# Mutating a minibinder against a Vibrionaceae exonuclease domain-containing protein

The target is an exonuclease domain-containing protein from Vibrionaceae.

Target sequence: MKPINLENAVILDTETTGLDSNAEIVEISVIEAVSGKVLIDTLVTPVQLIPAEAIAIHGITNRQVSGSPTFPKVFKELAEIVKGRDVMIYNADYDMRLIQQSMKRYGVTVFPFKTQCVMEWYAEFYGEWNEYRGNYKWQSLTNAARQQSIDISDLSAHRAKADCEITRRVILAVNKQLEVMP

Starting minibinder: SSEEFEELRREHGEDIDELARQLRRIKGPEERRAFEERFERFMFRLDIDVPDDFFADEGNYSIKDMLELIMAGGIDPEVALALLQEIFRAFFQ

The predicted pose of the binder on its target:
């Protein structure tokens, strides 16, 4: 496997109201992969109320999202930032499905993101085989950080910006190891 | 736990029965693998590890098994039920 090239990359994470076709994004964060510079970090106002089960997971309440921008406004900025860049996402299928359905729901211009799933990339690096699926066992972001001895005590789990930074630190730790393994 | 599941079944038995019916509608290895991947991706989003053998045998996992896995991640039983209902809704849409 190869290191992830960070020179033209961003790292993206979202929080949502759920995962079905009605689910909406309530938080988006994007950081620059090399520097960790925050490019987007915003709550997003959904059309529907955030259900109690989603609040229980990420702690973002309906009061907190009140007055935040709606998805079309945030997407305009997001689209400019990701254009022509590699978008690194831990468990990318989830976030991209929610972004795609939000593009359709709000009638904004649909275009493909150039994405890479860091979870699948890390699973191959860590190398635990899943006999049932016939591929490498996926590792949670928390497990990946622990396995790479990454201190995340300065970060708030289950919030998009913190998860972006944890993802960045995992990539850096693995890339460093791959560079010394000719 | 089994005790948490039995209390949940007492209070929400019709919902659990409906989920069991939906699980039985998944037919063939391709559809089953798609459901299992969808469930597993959501578990990793919740920071919940799925045991290697959780899906080892066809029909070896139940609604009880999935709810207990979610609850073992520290999630309240009624929240776990709501989340599992969302997973099935997402899959069958």
């Amino acid at each position: 496997m190869k290191p992830i090239n960070l020179e033209n990359a961003v790292i993206l994470d979202t929080e949502t109201t759920g995962l079905d076709s009605n689910a909406e994004i309530v938080e988006i964060s994007v950081i620059e992969a090399v520097s960790g510079k925050v490019l987007i970090d915003t709550l997003v106002t959904p059309v529907q109320l955030i259900p109690a089960e989603a609040i229980a997971i990420h702690g973002i309440t309906n009061r907190q999202v009140s007055g935040s921008p709606t998805f079309p406004k945030v997407f305009k900025e997001l689209a400019e930032i990701v254009k022509g860049r590699d978008v690194m996402i831990y468990n990318a299928d989830y976030d991209m499905r929610l972004i795609q359905q939000s593009m359709k729901r709000y009638g904004v211009t649909v275009f493909p993101f150039k994405t890479q799933c860091v979870m699948e990339w890390y699973a191959e690096f860590y190398g635990e085989w899943n006999e049932y699926r016939g591929n490498y066992k996926w590792q949670s972001l928390t497990n990946a950080a622990r396995q790479q001895s990454i201190d995340i005590s300065d970060l708030s789990a289950h919030r998009a910006k913190a998860d972006c930074e944890i993802t960045r630190r995992v990539i850096l730790a693995v890339n460093k190891q791959l560079e010394v393994m000719p | 736990s089994s005790e948490e599941f039995e209390e949940l079944r007492r209070e929400h038995g019709e919902d659990i029965d409906e989920l069991a019916r939906q699980l039985r509608r998944i037919k063939g290895p391709e559809e089953r693998r798609a459901f299992e991947e969808r469930f597993e991706r959501f578990m990793f989003r919740l920071d919940i590890d799925v045991p290697d053998d959780f899906f080892a045998d066809e029909g070896n996992y139940s609604i009880k098994d999935m709810l207990e896995l979610i609850m073992a991640g520290g999630i309240d039983p009624e929240v776990a039920l709501a989340l599992l209902q969302e997973i099935f809704r997402a899959f069958f849409q």

Every structure and every effect on binding described here is a computational prediction, not a measurement.

Design 1. The starting minibinder, our first parent sequence, receives Glu36Ser/Arg45Pro/Val50Tyr. Arg45, in helix 2, forms salt bridges with target Glu15 and Asp95, hydrogen-bonds to the Thr14 backbone and lies against Tyr94; the other two contribute little contact. Predicted binding is far weaker, with no reliable placement of the binder. Proline could both remove the charge pairing and distort the helix, though its effect is not isolated.

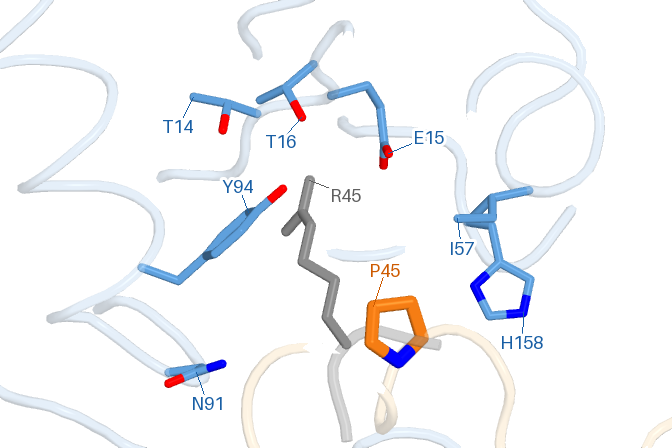
Arg45Pro near target Thr14, Glu15 and Tyr94, with the old side chain gray, the new one orange and target residues blue. Dashes in these pictures mark polar contacts in a single prediction; the text counts only contacts that most of the models share.

Design 2. Asp47Ser shortens a loop residue that hydrogen-bonds to target Ser140 and Thr142. Predicted affinity falls sharply, and the binder's position becomes uncertain. Serine can form hydrogen bonds too, but may be too short to reach these partners.

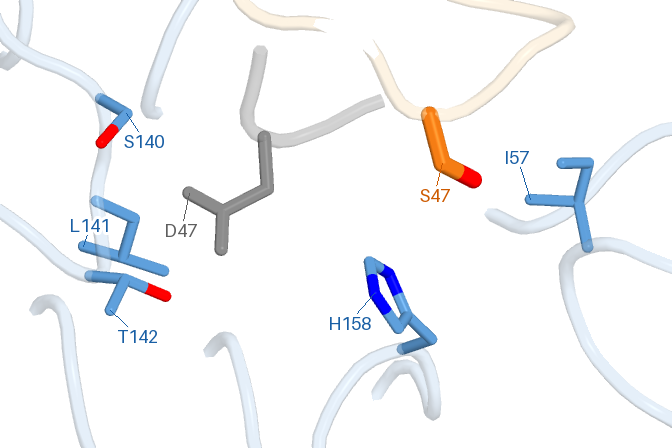
Asp47Ser, overlaid on the parent's pose, near target Ser140 and Thr142.

Design 3. The mutations are Arg41Tyr/Phe44Gln/Arg89Lys. In helix 2, Arg41 hydrogen-bonds to target Asn91 and pairs with Glu120, while Phe44 rests against target Met119, Trp138, Gln139 and Ser140. In helix 4, Arg89 pairs with target Asp20. This design is predicted to bind worse. Lys89 keeps its salt bridge, but Tyr41 offers only packing and Gln44 loses target Trp138 and Gln139. Either helix 2 change could be responsible.

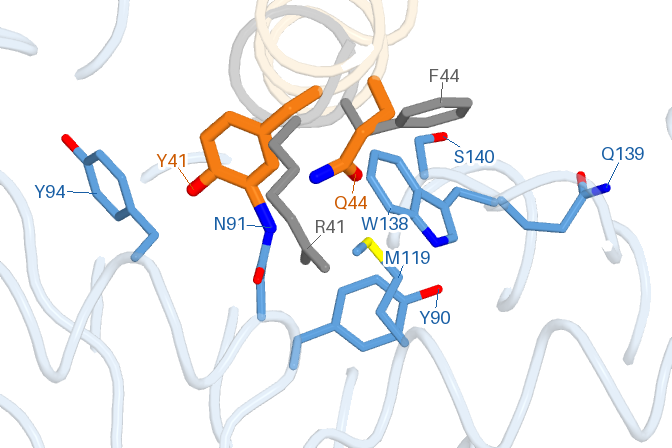
Arg41Tyr/Phe44Gln among target Asn91, Tyr94, Met119 and Trp138.

Design 4. Phe44Lys/Arg45Ser/Asn60Gly alters the ring beside target Met119 and Trp138, the arginine paired with target Glu15 and Asp95, and a loop residue without a consistent partner. The combination is predicted to be very damaging, and no dependable complex emerges. Plausible causes are a charge placed against a hydrophobic patch and the loss of salt bridges.

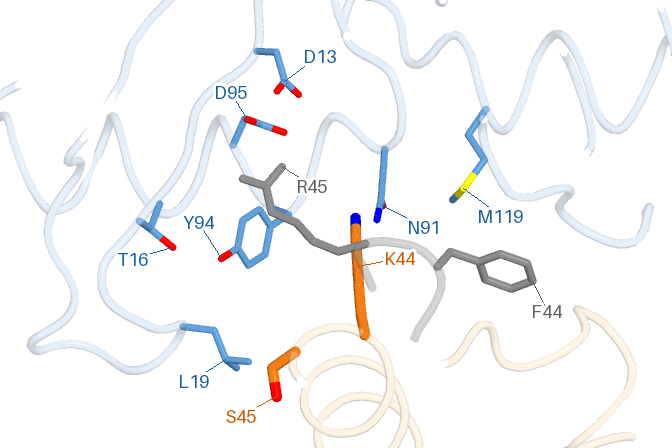
Phe44Lys/Arg45Ser, overlaid on the parent's pose, near target Tyr94, Asp95 and Met119.

Design 5. Arg41Lys/Phe44Trp/Ala90Glu changes the partner of target Glu120, the ring against target Trp138, and a helix 4 alanine touching target Leu19 and Asp20. Predicted affinity falls steeply, leaving the binding mode unresolved. Lysine may not reproduce arginine's hydrogen bonds, tryptophan may be too bulky, and glutamate may repel Asp20; this design cannot separate the possibilities.

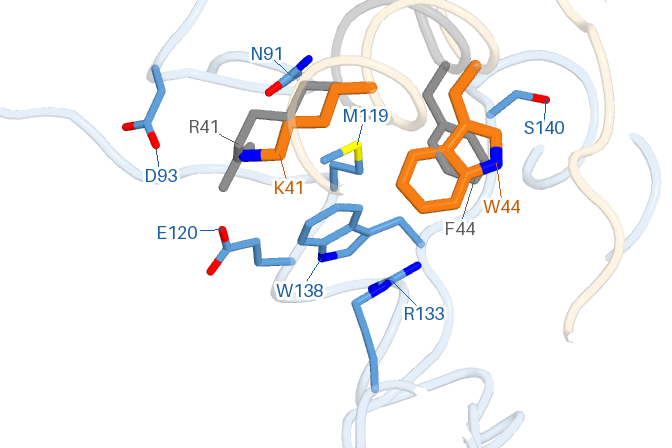
Arg41Lys/Phe44Trp beside target Asn91, Met119, Glu120 and Trp138.

Design 6. Asp49Asn neutralizes a loop residue that hydrogen-bonds to target Asn143. The mutation is predicted to diminish binding greatly, and the binder cannot be placed with confidence. Asparagine is similar in size, so the site may need the charge or both acceptor oxygens of aspartate.

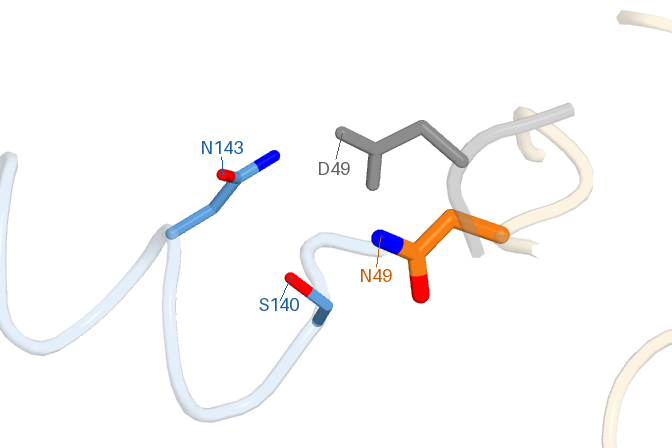
Asp49Asn, overlaid on the parent's pose, beside target Ser140 and Asn143.

Design 7. Next comes Arg33Gly/Asp52Glu/Val79Gly. Arg33 grazes target Arg133, loop residue Asp52 pairs with target Lys137, and Val79 sits against target Glu53 and Ala56. Predicted binding is much weaker, with no trustworthy arrangement to inspect. The glycines may destabilize helices 2 and 4, and the longer acid may fit its partner poorly.

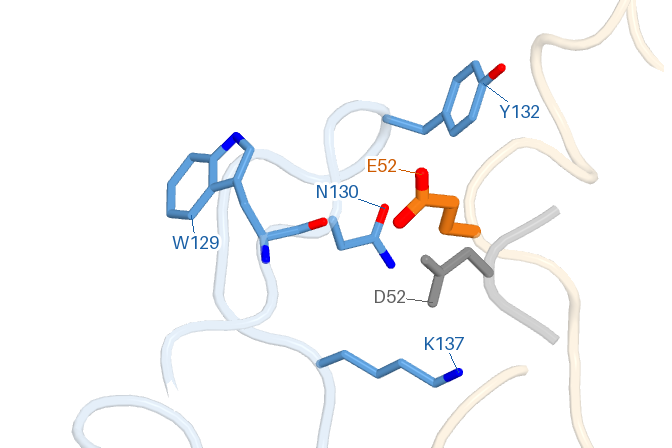
Asp52Glu near target Tyr132 and Lys137.

Design 8. Asp47Asn/Ala56Thr/Met71Ile changes the aspartate bonded to target Ser140 and Thr142, a loop alanine against target Tyr132, and a helix 3 residue with no regular target contact. Predicted affinity rises, and this becomes the parent sequence. Asn47 hydrogen-bonds to both the side chain and backbone of target Thr142. Thr56 only brushes Tyr132, which binder Asp57 now contacts. The amide may suit Thr142 well, but the gain belongs to the three mutations together.

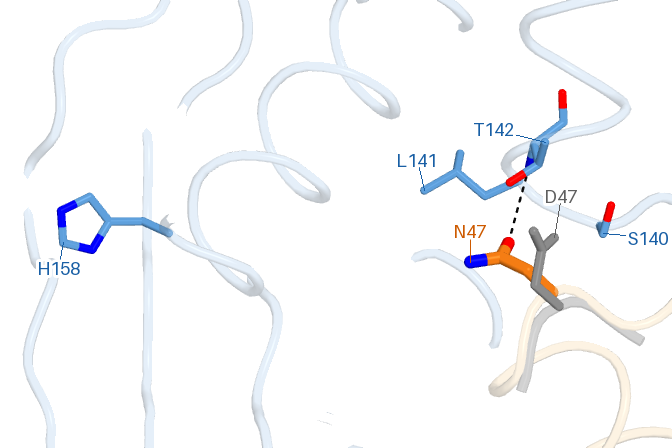
Asp47Asn beside target Ser140, Thr142 and His158.

Design 9. Arg45Lys exchanges the basic residue that contacts target Thr14, Tyr94 and Asp95. It is predicted to be tolerated, with binding about unchanged, and is not carried forward. Lys45 retains those partners and adds a salt bridge to target Asp13, suggesting that either long, positive side chain suits this acidic pocket.

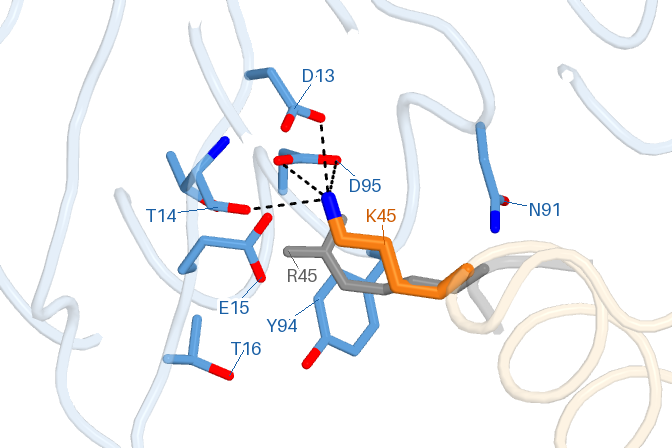
Arg45Lys among target Asp13, Thr14, Tyr94 and Asp95.

Design 10. Phe44Ile puts a branched aliphatic side chain in place of the ring against target Met119, Trp138, Gln139 and Ser140. This is predicted to boost binding, and it joins the parent sequence. Ile44 touches the same residues, while binder Val50 gains a backbone hydrogen bond to target Lys137. The smaller hydrophobe may let the neighboring loop settle closer.

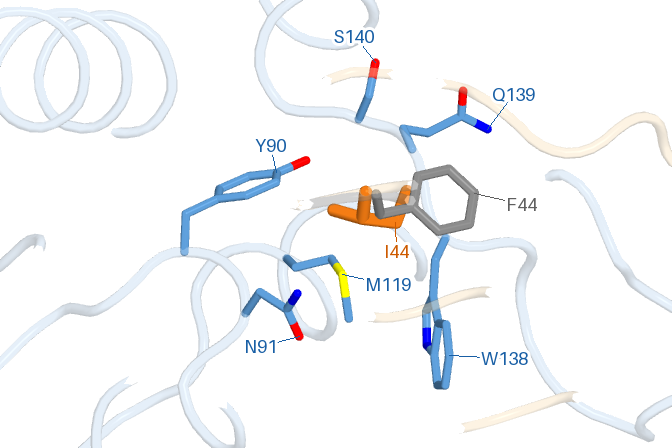
Phe44Ile against target Met119, Trp138, Gln139 and Ser140.

Design 11. Asp52Leu removes a loop charge that pairs with target Lys137 but also lies near the negatively charged target Glu128. The design is predicted to bind far worse. The binder adopts another orientation, where Leu52 has no consistent partner. The salt bridge probably outweighs any repulsion from Glu128.

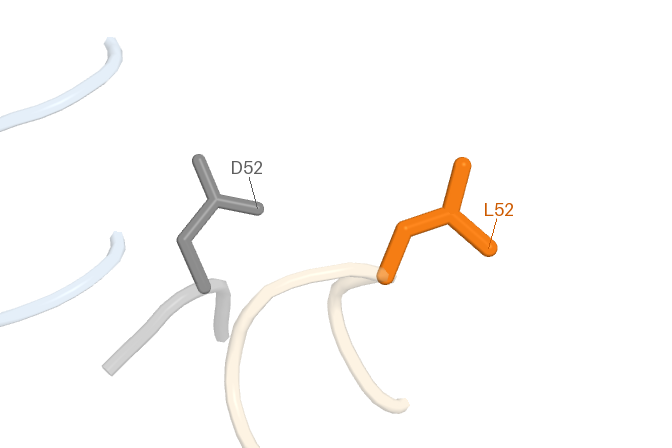
Asp52Leu, with the parent and variant binders overlaid.

Design 12. Glu36Met/Ile44Ser/Leu46Asp alters helix 2, where Glu36 hydrogen-bonds to target Tyr132, Ile44 covers target Met119 and Trp138, and Leu46 meets target Ile57. Predicted affinity falls a long way, and no convincing complex forms. Making two hydrophobic contacts polar is a likely cause, though the lost hydrogen bond could contribute.

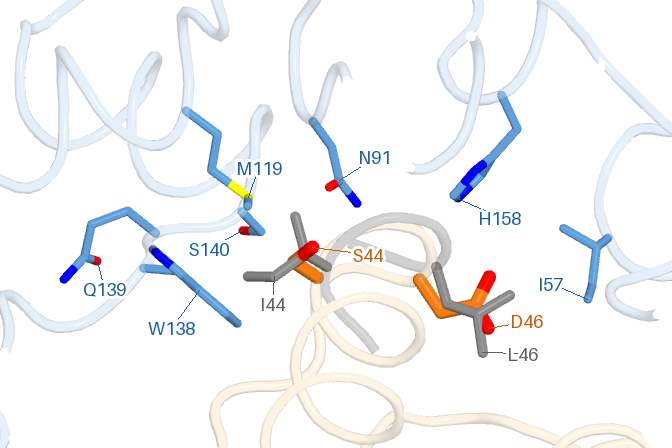
Ile44Ser/Leu46Asp near target Ile57, Met119 and Trp138.

Design 13. Ile44Val trims one carbon from the side chain against target Met119, Trp138, Gln139 and Ser140. Predicted binding is about the same, so the parent sequence keeps isoleucine. Val44 reaches only Met119 and Ser140, and binder Asp49 shifts its hydrogen bonding from target Ser140 to Asn143. A smaller branched hydrophobe appears sufficient.

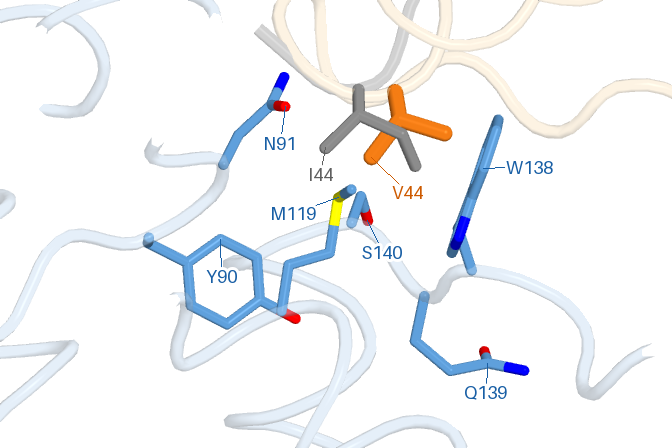
Ile44Val near target Met119, Trp138 and Ser140.

Design 14. In Glu40Gln/Asp49Thr/Pro51Ala, the original glutamate pairs with target Arg133 and touches Trp138, the aspartate hydrogen-bonds to target Ser140, and the proline skims target Lys137. The set is predicted to be highly damaging. The binder docks differently, with Gln40 and Thr49 disengaged and Ala51 just reaching target Thr142 and Arg146. Losing either acid may release an anchor, consistent with Asp49Asn.

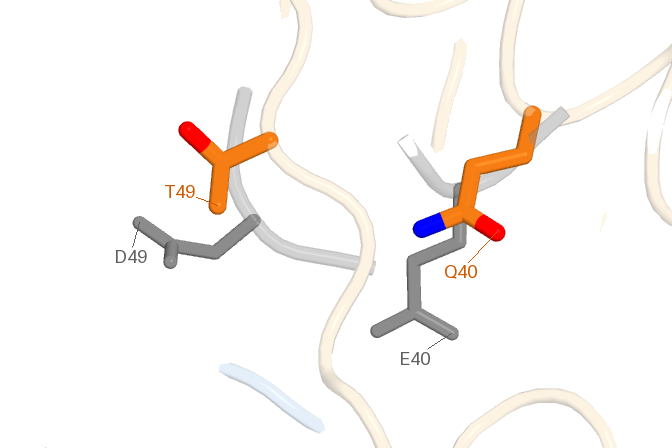
Glu40Gln/Asp49Thr, with the parent and variant binders superimposed.

Design 15. Arg45Ser, now alone, replaces the side chain that bridges target Glu15 and Asp95 and hydrogen-bonds to Thr14 and Tyr94. Predicted binding is far weaker. The binder is repositioned, and Ser45 makes no lasting contact. Comparison with lysine suggests that the pocket requires reach and positive charge.

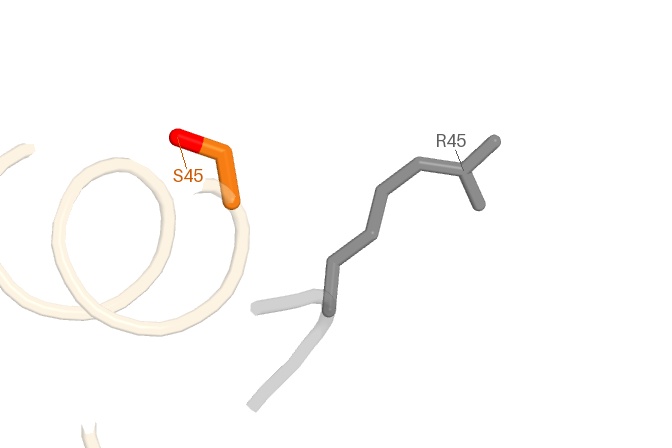
Arg45Ser, shown in an overlay of the two binders.

Design 16. The mutations are Phe42Ile/Ala82Lys/Glu86Arg. Phe42 touches target Leu19 and Ala82 touches target Glu53. Glu86, in helix 4, hydrogen-bonds to the Leu19 backbone but sits near acidic target Asp20 and Glu53. Predicted affinity holds roughly level, and the parent sequence stays. Ile42 and Lys82 keep their partners and Arg86 pairs with Glu53, but binder Arg89 loses Asp20 and binder Ala90 loses Leu19. The gains and losses may cancel.

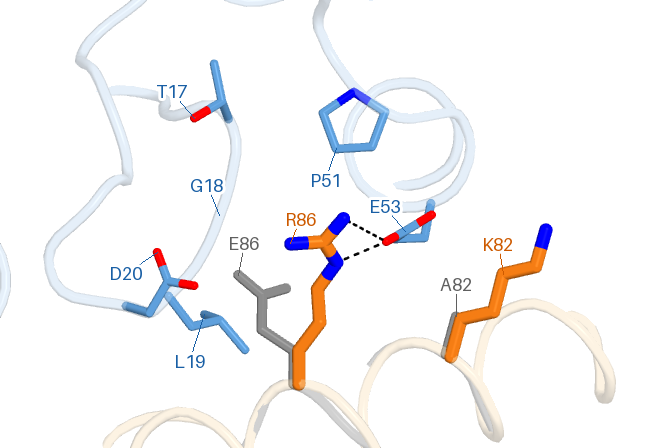
Ala82Lys/Glu86Arg near target Leu19, Asp20, Pro51 and Glu53.

Design 17. Glu40Gly/Pro51Ala/Phe55Met changes the partner of target Arg133, the proline grazing target Lys137, and a loop phenylalanine against target Tyr132. These mutations are predicted to diminish binding severely, with no well-defined docking. Glycine removes a salt bridge and may loosen helix 2. However, both designs that alter Glu40 also remove Pro51, which may shape the loop.

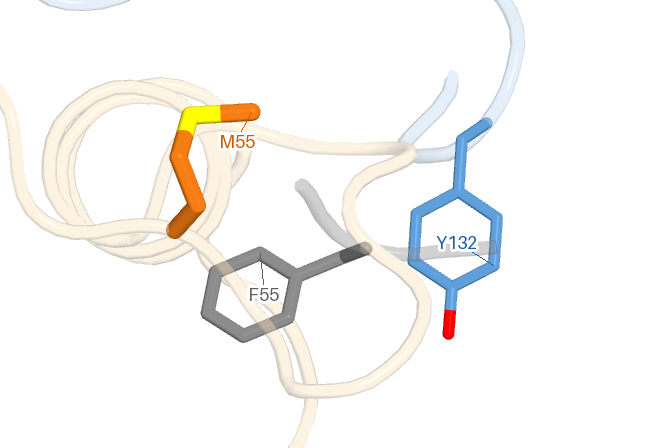
Phe55Met, overlaid on the parent's pose, beside target Tyr132.

Design 18. Arg45Lys/Glu86Gln/Ile87Val changes the arginine in the acidic pocket, the glutamate near target Asp20 and Glu53, and a helix 4 isoleucine against target Leu19. The combination is predicted to be advantageous and is kept. Lys45 pairs with target Asp13 and Asp95, Gln86 hydrogen-bonds to target Glu53 and the Leu19 backbone, and Val87 still touches Leu19. Arg45Lys was neutral in an earlier parent sequence, so relief of repulsion at binder position 86 is a plausible, though unisolated, explanation.

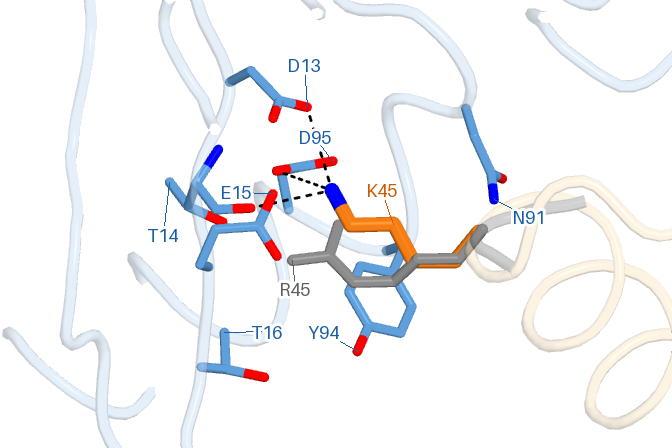
Arg45Lys beside target Asp13, Glu15, Tyr94 and Asp95.

Design 18 is the best overall and is predicted to bind far better than the starting minibinder. It carries Phe44Ile/Arg45Lys/Asp47Asn/Ala56Thr/Met71Ile/Glu86Gln/Ile87Val.

Final sequence: SSEEFEELRREHGEDIDELARQLRRIKGPEERRAFEERFERFMIKLNIDVPDDFFTDEGNYSIKDMLELIIAGGIDPEVALALLQQVFRAFFQ

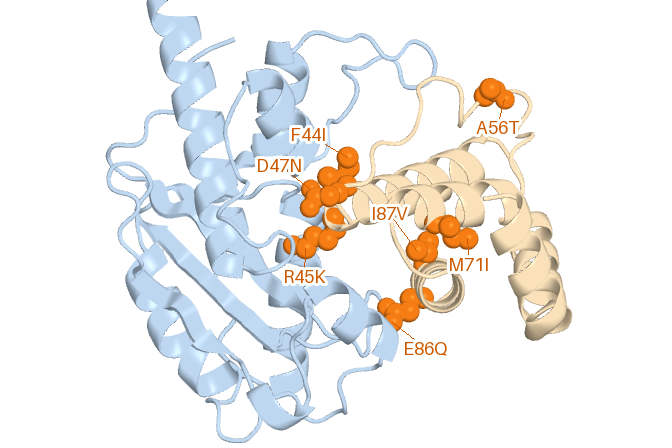
The whole final complex, with the target pale blue, the binder pale orange and side chains that differ from the start as orange spheres.

The predictions favor an interface carried by binder helix 2 and the following loop. Position 45 needs a long, positive side chain, arginine or lysine, for the target pocket of Asp13, Glu15 and Asp95. Position 44 prefers a branched hydrophobe, isoleucine or valine, beside target Met119. Arg41, Glu40 and Leu46 seem worth keeping for target Glu120, Arg133 and Ile57 respectively, although none is mutated alone.

In the binder's loop, the predictions favor asparagine or aspartate at 47 for target Thr142, aspartate at 49 for target Ser140 and Asn143, and aspartate at 52 for target Lys137. Helix 4 appears more adaptable, with neutral glutamine at 86 a reasonable match for target Asp20 and Glu53.

The clearest things to avoid are serine at binder position 45 or 47 and removal of the acid at 49 or 52. Combined mutations also caution against proline or glycine in the contacting helices and polar residues at 44 or 46.